Substitutions in a minibinder against a type 12 methyltransferase

The target is methyltransferase type 12 from Methanomicrobiales.

Target sequence, possibly a single domain: MENDELVSITQGTLAIMNPTSAEKVLAAGQAAGLREGSRVVEVGCGNGTILALWGREYGISGLGIETREDACTRAEETLRAAGLGDRLSVRCMDARSYVPDEPFDCAIAIGASHIRGGFAATLDALLDLVHDEGTIVIGDRCWRSDRTPPEFAREWPDVLTEYEILGAVREAGLDVAAVVRSGADDWDRYESGIWQSVISWLGSHPDHPGRDFMIDYLHRLQDEYFGYGREHMGWALYVLVPGFY

Starting binder: EPRELSKEEMLEIVEAMMNFLEKGNNSESGQEFLEGLKELLEMLENSDEDSEELEELSDFLQMLLPLFLWRFGGSFDFSDSSDSVASFFSFFAS

The predicted pose of the binder on its target:
């Protein structure tokens, strides 16, 4: 995928809604061994951006599963606009009810610890979708160490340390083949986008009754990020393969 | 793009968000958000339908909802909501 095409996909359809980048998402696909003809499923595909990136770069086929009809529609439009509607489709349903006709080569989910009942439960669900030699990609928040201040850890009770993530991976019979870690620039861009939305709203609503709440909210978001998140909260894509056990 | 919300829909959205925070999230950020939602609920209950005040509260809720879903949205379940309100939550959830 040429750089201009990559920029167009990420800016022309929808941004990646996590503290990562299109470049890092593509790197995870490469580490997962994606090639033309690979069959991929994304659980919770959102607006379809990951499938679009992998479809354009690696020529994969497959499926996005999403429960929300509005998101399903946006994902279908994303795939169509990228020229991928003949290879990639969207199913609007609960992923727990999905039974594939044939297993996939790769399954991916983003935000496992926050969305699907935890990292381990998400991993088990993805394993049900791939064949015995298949790969798993999970993108999630993680603690950078086991020394996170308790007052911050309580704000994010579902986040695991990377060592705890490794433990869950091993318990599932898998090994970690790659880690694609987000950097400070990825996090700054992600958090700044949220702050800029709040600031823009405040600028256009000088006398709104919700104004004090939004000001306090902005300041608390920044207090958390500058005081704790930059040092203690990480994010990474974990590429997982069948284990040597 | 989000559509205009009725007073009843806004009450349902705010109450769903409050119920979630009261049951599942005892963090400092969750309690602060809950206090803001309580004030919003009171303003909504005291506003006349189709009033200018209600329109301002609708704009505020539409700004607030993406922030809520960003912070808490992975665990949030709106299956008990009406079809029209569930569709509205789905617009912002990602």
């Amino acid at each position: 995928m040429e750089n201009d095409e990559l920029v167009s996909i990420t800016q022309g359809t929808l941004a990646i809604m996590n503290p990562t980048s299109a470049e890092k998402v593509l790197a995870a696909g490469q580490a997962a061994g994606l090639r033309e003809g690979s069959r991929v499923v994304e659980v919770g595909c959102g607006n379809g951006t990951i499938l679009a990136l992998w479809g354009r770069e690696y020529g994969i086929s497959g499926l996005g599963i999403e429960t929300r009809e509005d998101a399903c529609t946006r994902a279908e439009e994303t795939l169509r606009a990228a020229g991928l509607g003949d290879r990639l489709s969207v199913r609007c349903m609960d992923a727990r009810s999905y039974v594939p006709d044939e297993p996939f080569d790769c399954a991916i989910a983003i935000g496992a610890s926050h969305i699907r009942g935890g990292f381990a439960a998400t991993l088990d669900a993805l394993l049900d979708l791939v064949h015995d030699e298949g790969t798993i990609v999970i993108g999630d928040r993680c603690w950078r160490s086991d020394r996170t201040p308790p007052e911050f850890a309580r704000e994010w009770p579902d986040v695991l340390t990377e060592y705890e993530i490794l433990g869950a991976v091993r318990e599932a019979g898998l090994d970690v083949a790659a880690v694609v870690r987000s950097g400070a620039d990825d996090w700054d861009r992600y958090e700044s986008g949220i702050w800029q939305s709040v600031i823009s709203w405040l600028g256009s609503h000088p006398d709104h009754p919700g104004r004090d709440f939004m000001i306090d909210y902005l300041h608390r978001l920044q207090d958390e990020y500058f005081g704790y998140g930059r040092e203690h909260m990480g994010w990474a894509l974990y590429v997982l393969v069948p284990g040597f056990y | 793009e989000p559509r205009e919300l009725s007073k009843e829909e806004m009450l349902e959205i705010v109450e769903a968000m409050m119920n979630f925070l009261e049951k599942g999230n005892n963090s400092e950020s969750g309690q602060e958000f809950l206090e803001g939602l309580k004030e919003l609920l009171e303003m909504l209950e005291n506003s006349d339908e189709d009033s200018e005040e209600l329109e301002e509260l609708s704009d505020f809720l539409q700004m607030l909802l993406p922030l809520f879903l960003w912070r808490f949205g992975g665990s949030f379940d709106f299956s008990d909501s009406s079809d029209s309100v569930a569709s509205f939550f789905s617009f912002f959830a990602s």

All structures and outcomes here come from computational predictions of the binding interface, not from measurements.

Trial 1 makes S27N, E28K, L67R and R71I in the binder, which together are predicted to weaken binding. Neither this variant nor the starting design can be placed reliably on the target, so the comparison is uncertain and no contacts explain it. The starting design remains the incumbent, the best design so far and the basis for the next trial.

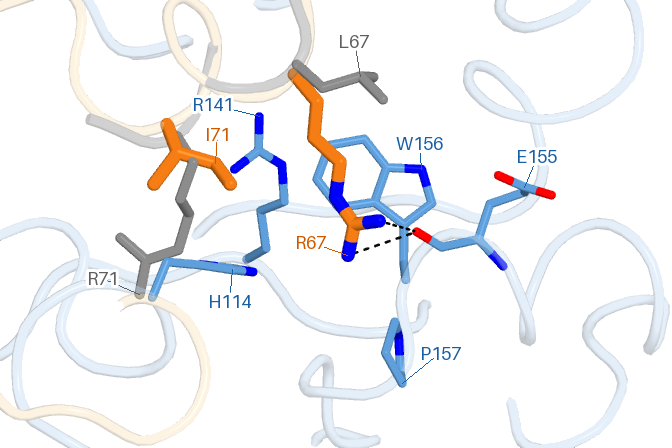
R71I and L67R near target H114, R141, E155, W156 and P157, with the old binder laid onto the new pose, old side chains gray, new ones orange and target residues blue. These views use one predicted model apiece and draw its polar contacts as dashes; the description keeps to bonds found in a majority of the models.

Trial 2 tests E32V, which for this binder is predicted to help binding. The complex now has a credible arrangement, with the valine, in binder helix 2, resting against target R220. An arginine has a hydrocarbon stem as well as a charged tip, and a small nonpolar neighbor may suit that stem. E32V is carried forward.

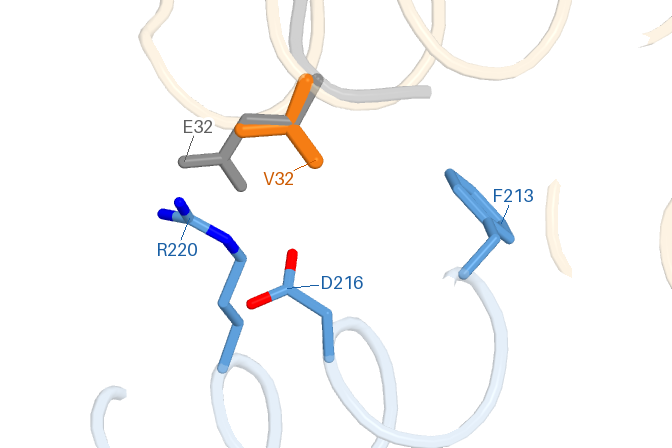
E32V with target F213, D216 and R220.

In trial 3, swap in R71F and the binder ends up far weaker in the prediction. Binder R71, in helix 3, hydrogen-bonds to the backbone of target E155, forms salt bridges with E155 and E224, and lies against W156. Phenylalanine can supply none of those polar interactions, which may be why the variant has no dependable placement. The incumbent stays.

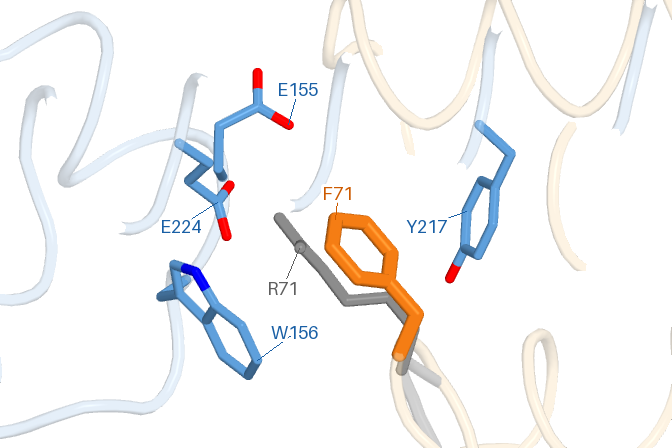
R71F laid onto the earlier design's pose, with target E155, W156, Y217 and E224.

The S90M variant of trial 4 is likely to bind about as well as the incumbent. In binder helix 4, the serine touches target R68 and makes a backbone hydrogen bond to it. Methionine loses that bond but reaches target E69 as well as R68. Elsewhere, binder W70, R71 and S75 lose their links to target W156, E224 and D158, respectively. Either these changes offset one another or the contacts matter little. S90M is not kept.

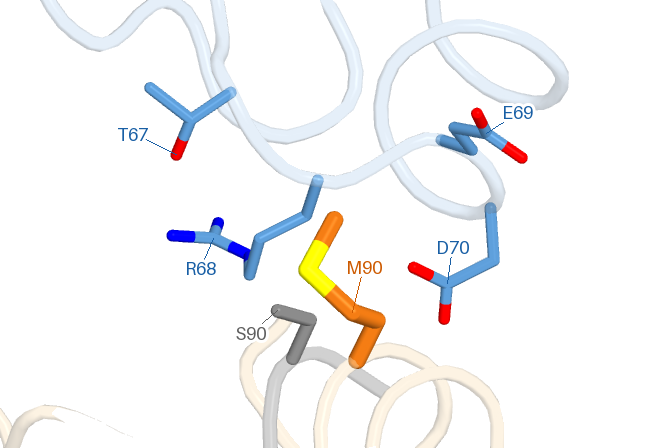
S90M with target T67, R68, E69 and D70.

With L64M, R71K, D77E and A93F introduced in trial 5, predicted affinity holds steady. In binder helix 3, M64 adds target M214 to the existing contact with F213, while K71 keeps the salt bridges and the W156 contact but loses the backbone hydrogen bond. In the binder's loops, E77 only grazes target R96 and R116, and F93 trades a backbone hydrogen bond to R68 for packing. Lysine seems a workable stand-in for arginine here, plausibly because it keeps the positive charge. None of the four is adopted.

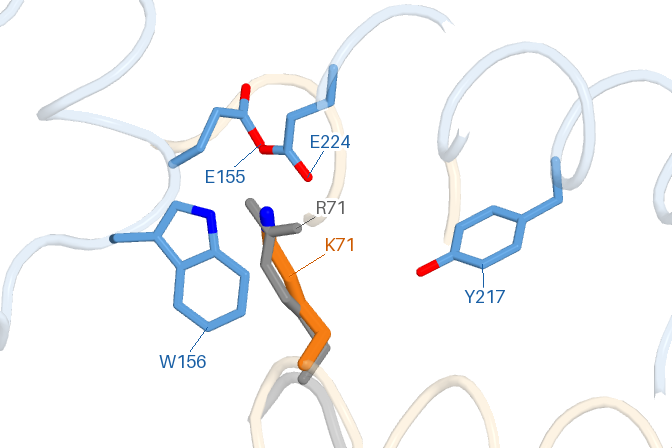
R71K with target E155, W156, Y217 and E224.

Introduced in trial 6, S27R, F60Q, M63A and F91R give a severely compromised predicted affinity. In the incumbent, F60 and M63 of helix 3 cover a largely hydrophobic target patch including W201, F213 and M214, while S27 touches target E155 and F91 touches D70. The variant cannot be positioned with confidence. Stripping nonpolar bulk from that patch is a plausible cause, though no single substitution can be blamed. The set is dropped.

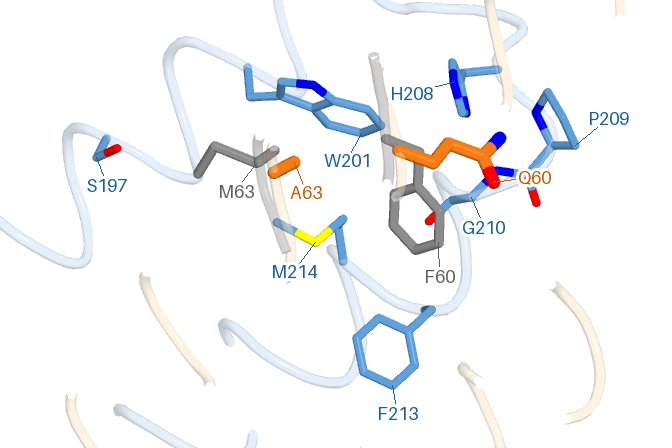
F60Q and M63A laid onto the earlier design's pose, with target S197, W201, H208, P209, G210, F213 and M214.

Trial 7 makes P66A in the binder, which greatly strengthens predicted binding. Neither residue at this helix 3 position holds a contact with the target, so the effect appears indirect. Proline lacks the backbone NH that a helix uses for hydrogen bonding, and alanine may let the helix settle differently. Binder G74 gains a backbone-to-backbone hydrogen bond with target I115, although binder W70 leaves target W156 and R71 loses its salt bridges. P66A joins E32V in the incumbent.

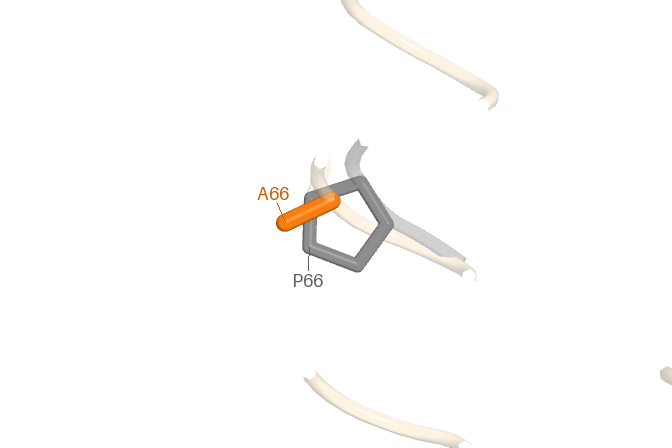
P66A, with no target residue close enough to be drawn.

The trial 8 variant, with E28M, V32I, G74L and F89N, is likely to bind far less avidly than the incumbent. In binder helix 2, M28 sheds a close like charge with target E155 but also a salt bridge with R220, while I32 still rests on R220. Binder L74 presses against target G111 and bonds to the backbone of H114 instead of I115, and N89 just brushes target T67 to E69. The whole binder shifts, so the cause is hard to assign. The incumbent is unchanged.

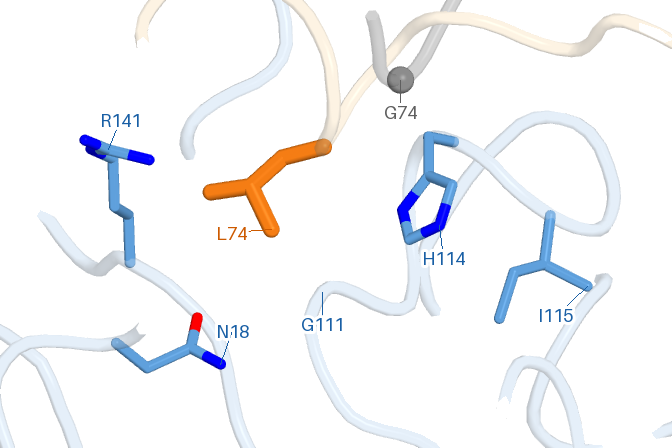
G74L with target N18, G111, H114, I115 and R141.

With G74I introduced alone in trial 9, computed affinity falls. The isoleucine, in the loop after binder helix 3, touches target S113, but the backbone bond to I115 disappears. Glycine's small size and flexibility probably let the two backbones meet, so G74 stays.

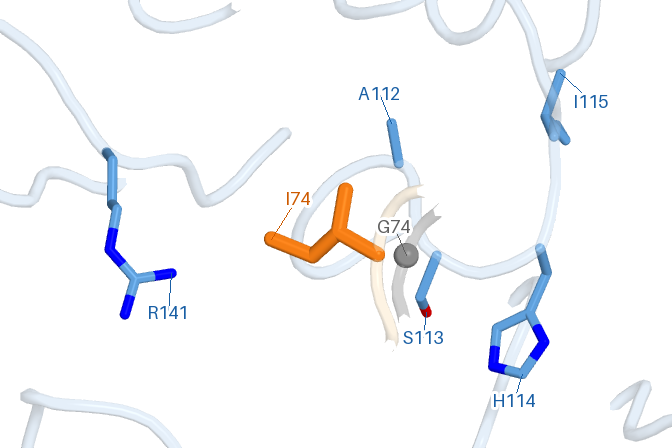
G74I with target A112, S113, H114, I115 and R141.

Introduced in trial 10, R71Q gives a much lower predicted affinity. Even without its salt bridges, the incumbent's R71 bonds to the backbone of target E155 and leans on W156. With glutamine, no reliable binding arrangement emerges. Polarity alone seems insufficient, and arginine's reach or charge may be needed. R71 is retained.

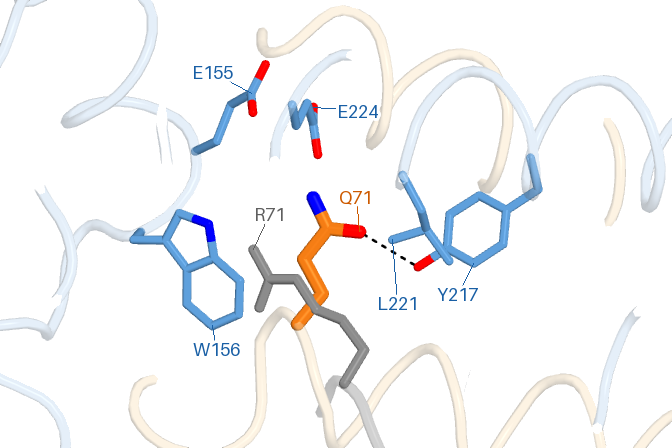
R71Q with target E155, W156, Y217, L221 and E224.

Trial 11 makes L57R, F60L, R71S and S90R in the binder, which sharply weaken modelled binding. In the incumbent, L57 skims target H208, F60 covers the patch around F213, R71 holds E155 and W156, and S90 touches R68 and D70. The variant's placement is too uncertain to give new contacts. Losing R71 could be enough, judging by the single substitutions there, but the other changes may contribute. All four are discarded.

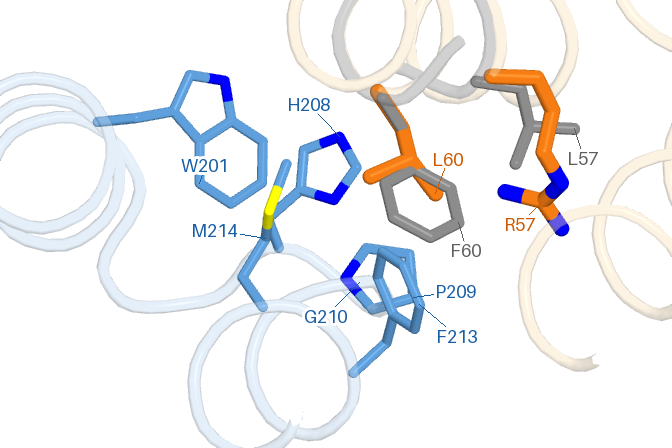
F60L and L57R with target W201, H208, P209, G210, F213 and M214.

Trial 12 combines E28F, E56Y, L57Y and R71K, which for this binder are predicted to hinder binding greatly. Aromatic rings replace binder E28, which engages target E155 and R220, and binder E56 and L57, which sit by target H208. No trustworthy pose results. Lysine at 71 is tolerated in trial 5, which casts suspicion on the rings, but that trial precedes P66A, so lysine cannot be cleared. The incumbent stands.

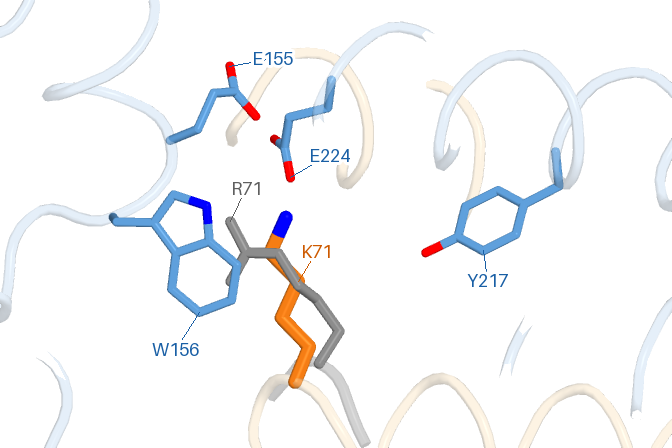
R71K laid onto the earlier design's pose, with target E155, W156, Y217 and E224.

In trial 13, swap in E28Q, F60L, M63E and F92M and the binder is expected to end up much weaker. Binder Q28 hydrogen-bonds to target E155, R220 and E224, and position 92 makes no lasting contact before or after. L60 loses target F213, while E63 bonds to S197 but loses V198 and puts a charge against W201 and M214. Binder W70 also loses target L221, and the G74 bond to I115 goes. Poorer hydrophobic coverage may outweigh the added hydrogen bonds. Nothing is carried forward.

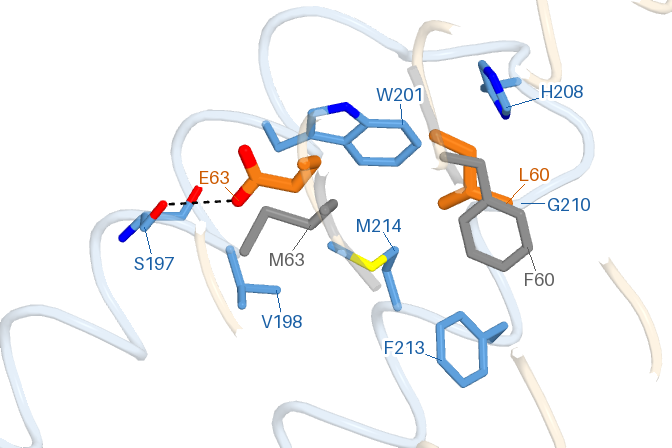
F60L and M63E with target S197, V198, W201, H208, G210, F213 and M214.

The R71L variant of trial 14 is likely to bind far less avidly than the incumbent. Leucine could in principle lie against target W156, but its side chain cannot hydrogen-bond to E155, and the binder finds no convincing position. As with phenylalanine, hydrophobic bulk seems a poor replacement, and R71 remains.

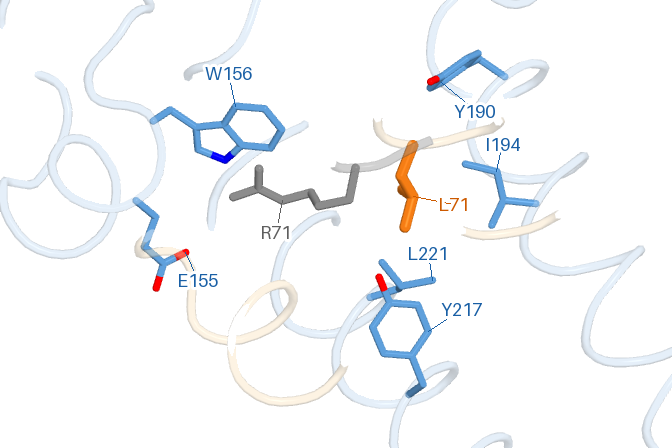
R71L with target E155, W156, Y190, I194, Y217 and L221.

With V32E, M63A, W70H and G74S introduced in trial 15, predicted affinity falls. The restored binder E32 forms a salt bridge with target R220, but A63 keeps only W201 of methionine's partners. In helix 3, H70 preserves tryptophan's contacts with target Y190 and I194 while losing L221, and S74 gives up the I115 bond for a faint touch on S113. The salt bridge apparently does not repay these combined losses, and the set is rejected.

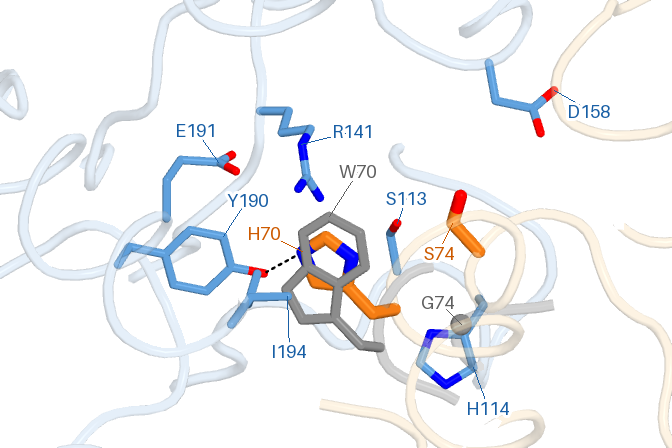
W70H and G74S with target S113, H114, R141, D158, Y190, E191 and I194.

Introduced in trial 16, E28P, F60Y, F89I and A93M give an improved predicted affinity. Binder P28 sits at the start of helix 2, where proline is generally well tolerated. It rests against target R220 in place of the salt bridge and removes the like charge beside E155. Y60 keeps target H208, G210 and F213, gains P209, and leaves W201 and M214. I89 has no steady partner, and M93 exchanges packing on target R68 for a slight touch on T67.

The binder also shifts. Its S27 now hydrogen-bonds to target E155 and V32 reaches F213 and D216, while E56 loses its bond to H208 and M63 leaves S197 and V198. No substitution can be credited alone, and all four are kept.

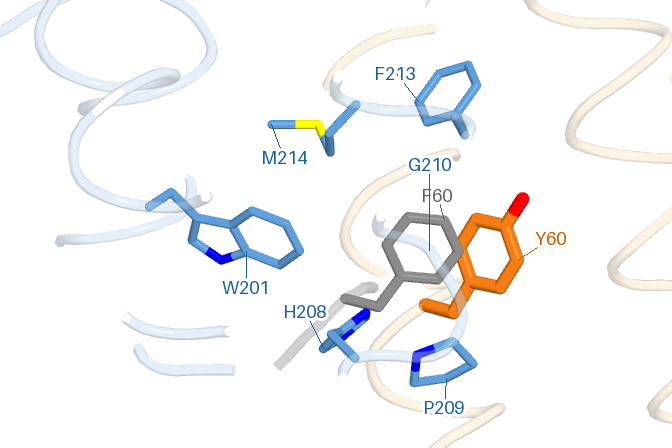
F60Y with target W201, H208, P209, G210, F213 and M214.

The best design overall carries E28P, E32V, F60Y, P66A, F89I and A93M. It has a confidently modelled interface and is predicted to bind far better than the start.

Final binder: EPRELSKEEMLEIVEAMMNFLEKGNNSPSGQVFLEGLKELLEMLENSDEDSEELEELSDYLQMLLALFLWRFGGSFDFSDSSDSVASFISFFMS

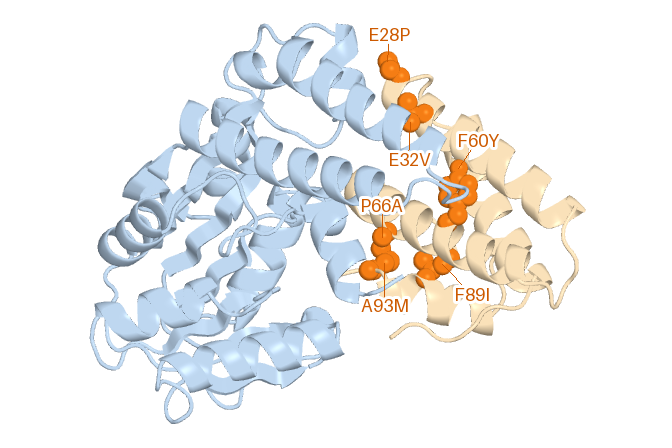
The whole final complex, with the target pale blue, the binder pale orange and side chains that differ from the start as orange spheres.

The predictions favor a binder whose helix 3 presents a broad nonpolar face. In the final design, binder Y60, M63, L64 and L67 all meet target F213, with M63 also reaching W201 and M214, and binder W70 lies against target T10 and Q11. An aromatic ring at 60 and methionine at 63 are the supported choices, since smaller or charged replacements appear only in combinations predicted to bind worse. Within that helix, alanine is strongly favored over proline at 66, even without touching the target.

At binder 71, the predictions favor a long, positive side chain facing target E155 and W156, with arginine the safest, lysine uncertain and uncharged residues best avoided. They favor glycine over larger residues at 74, although its bond to target I115 is absent from the final pose. Around helix 2, they favor valine over glutamate at 32 against target R220, accept proline at 28, and place small polar residues, S27 and S29, where they can hydrogen-bond to target E155.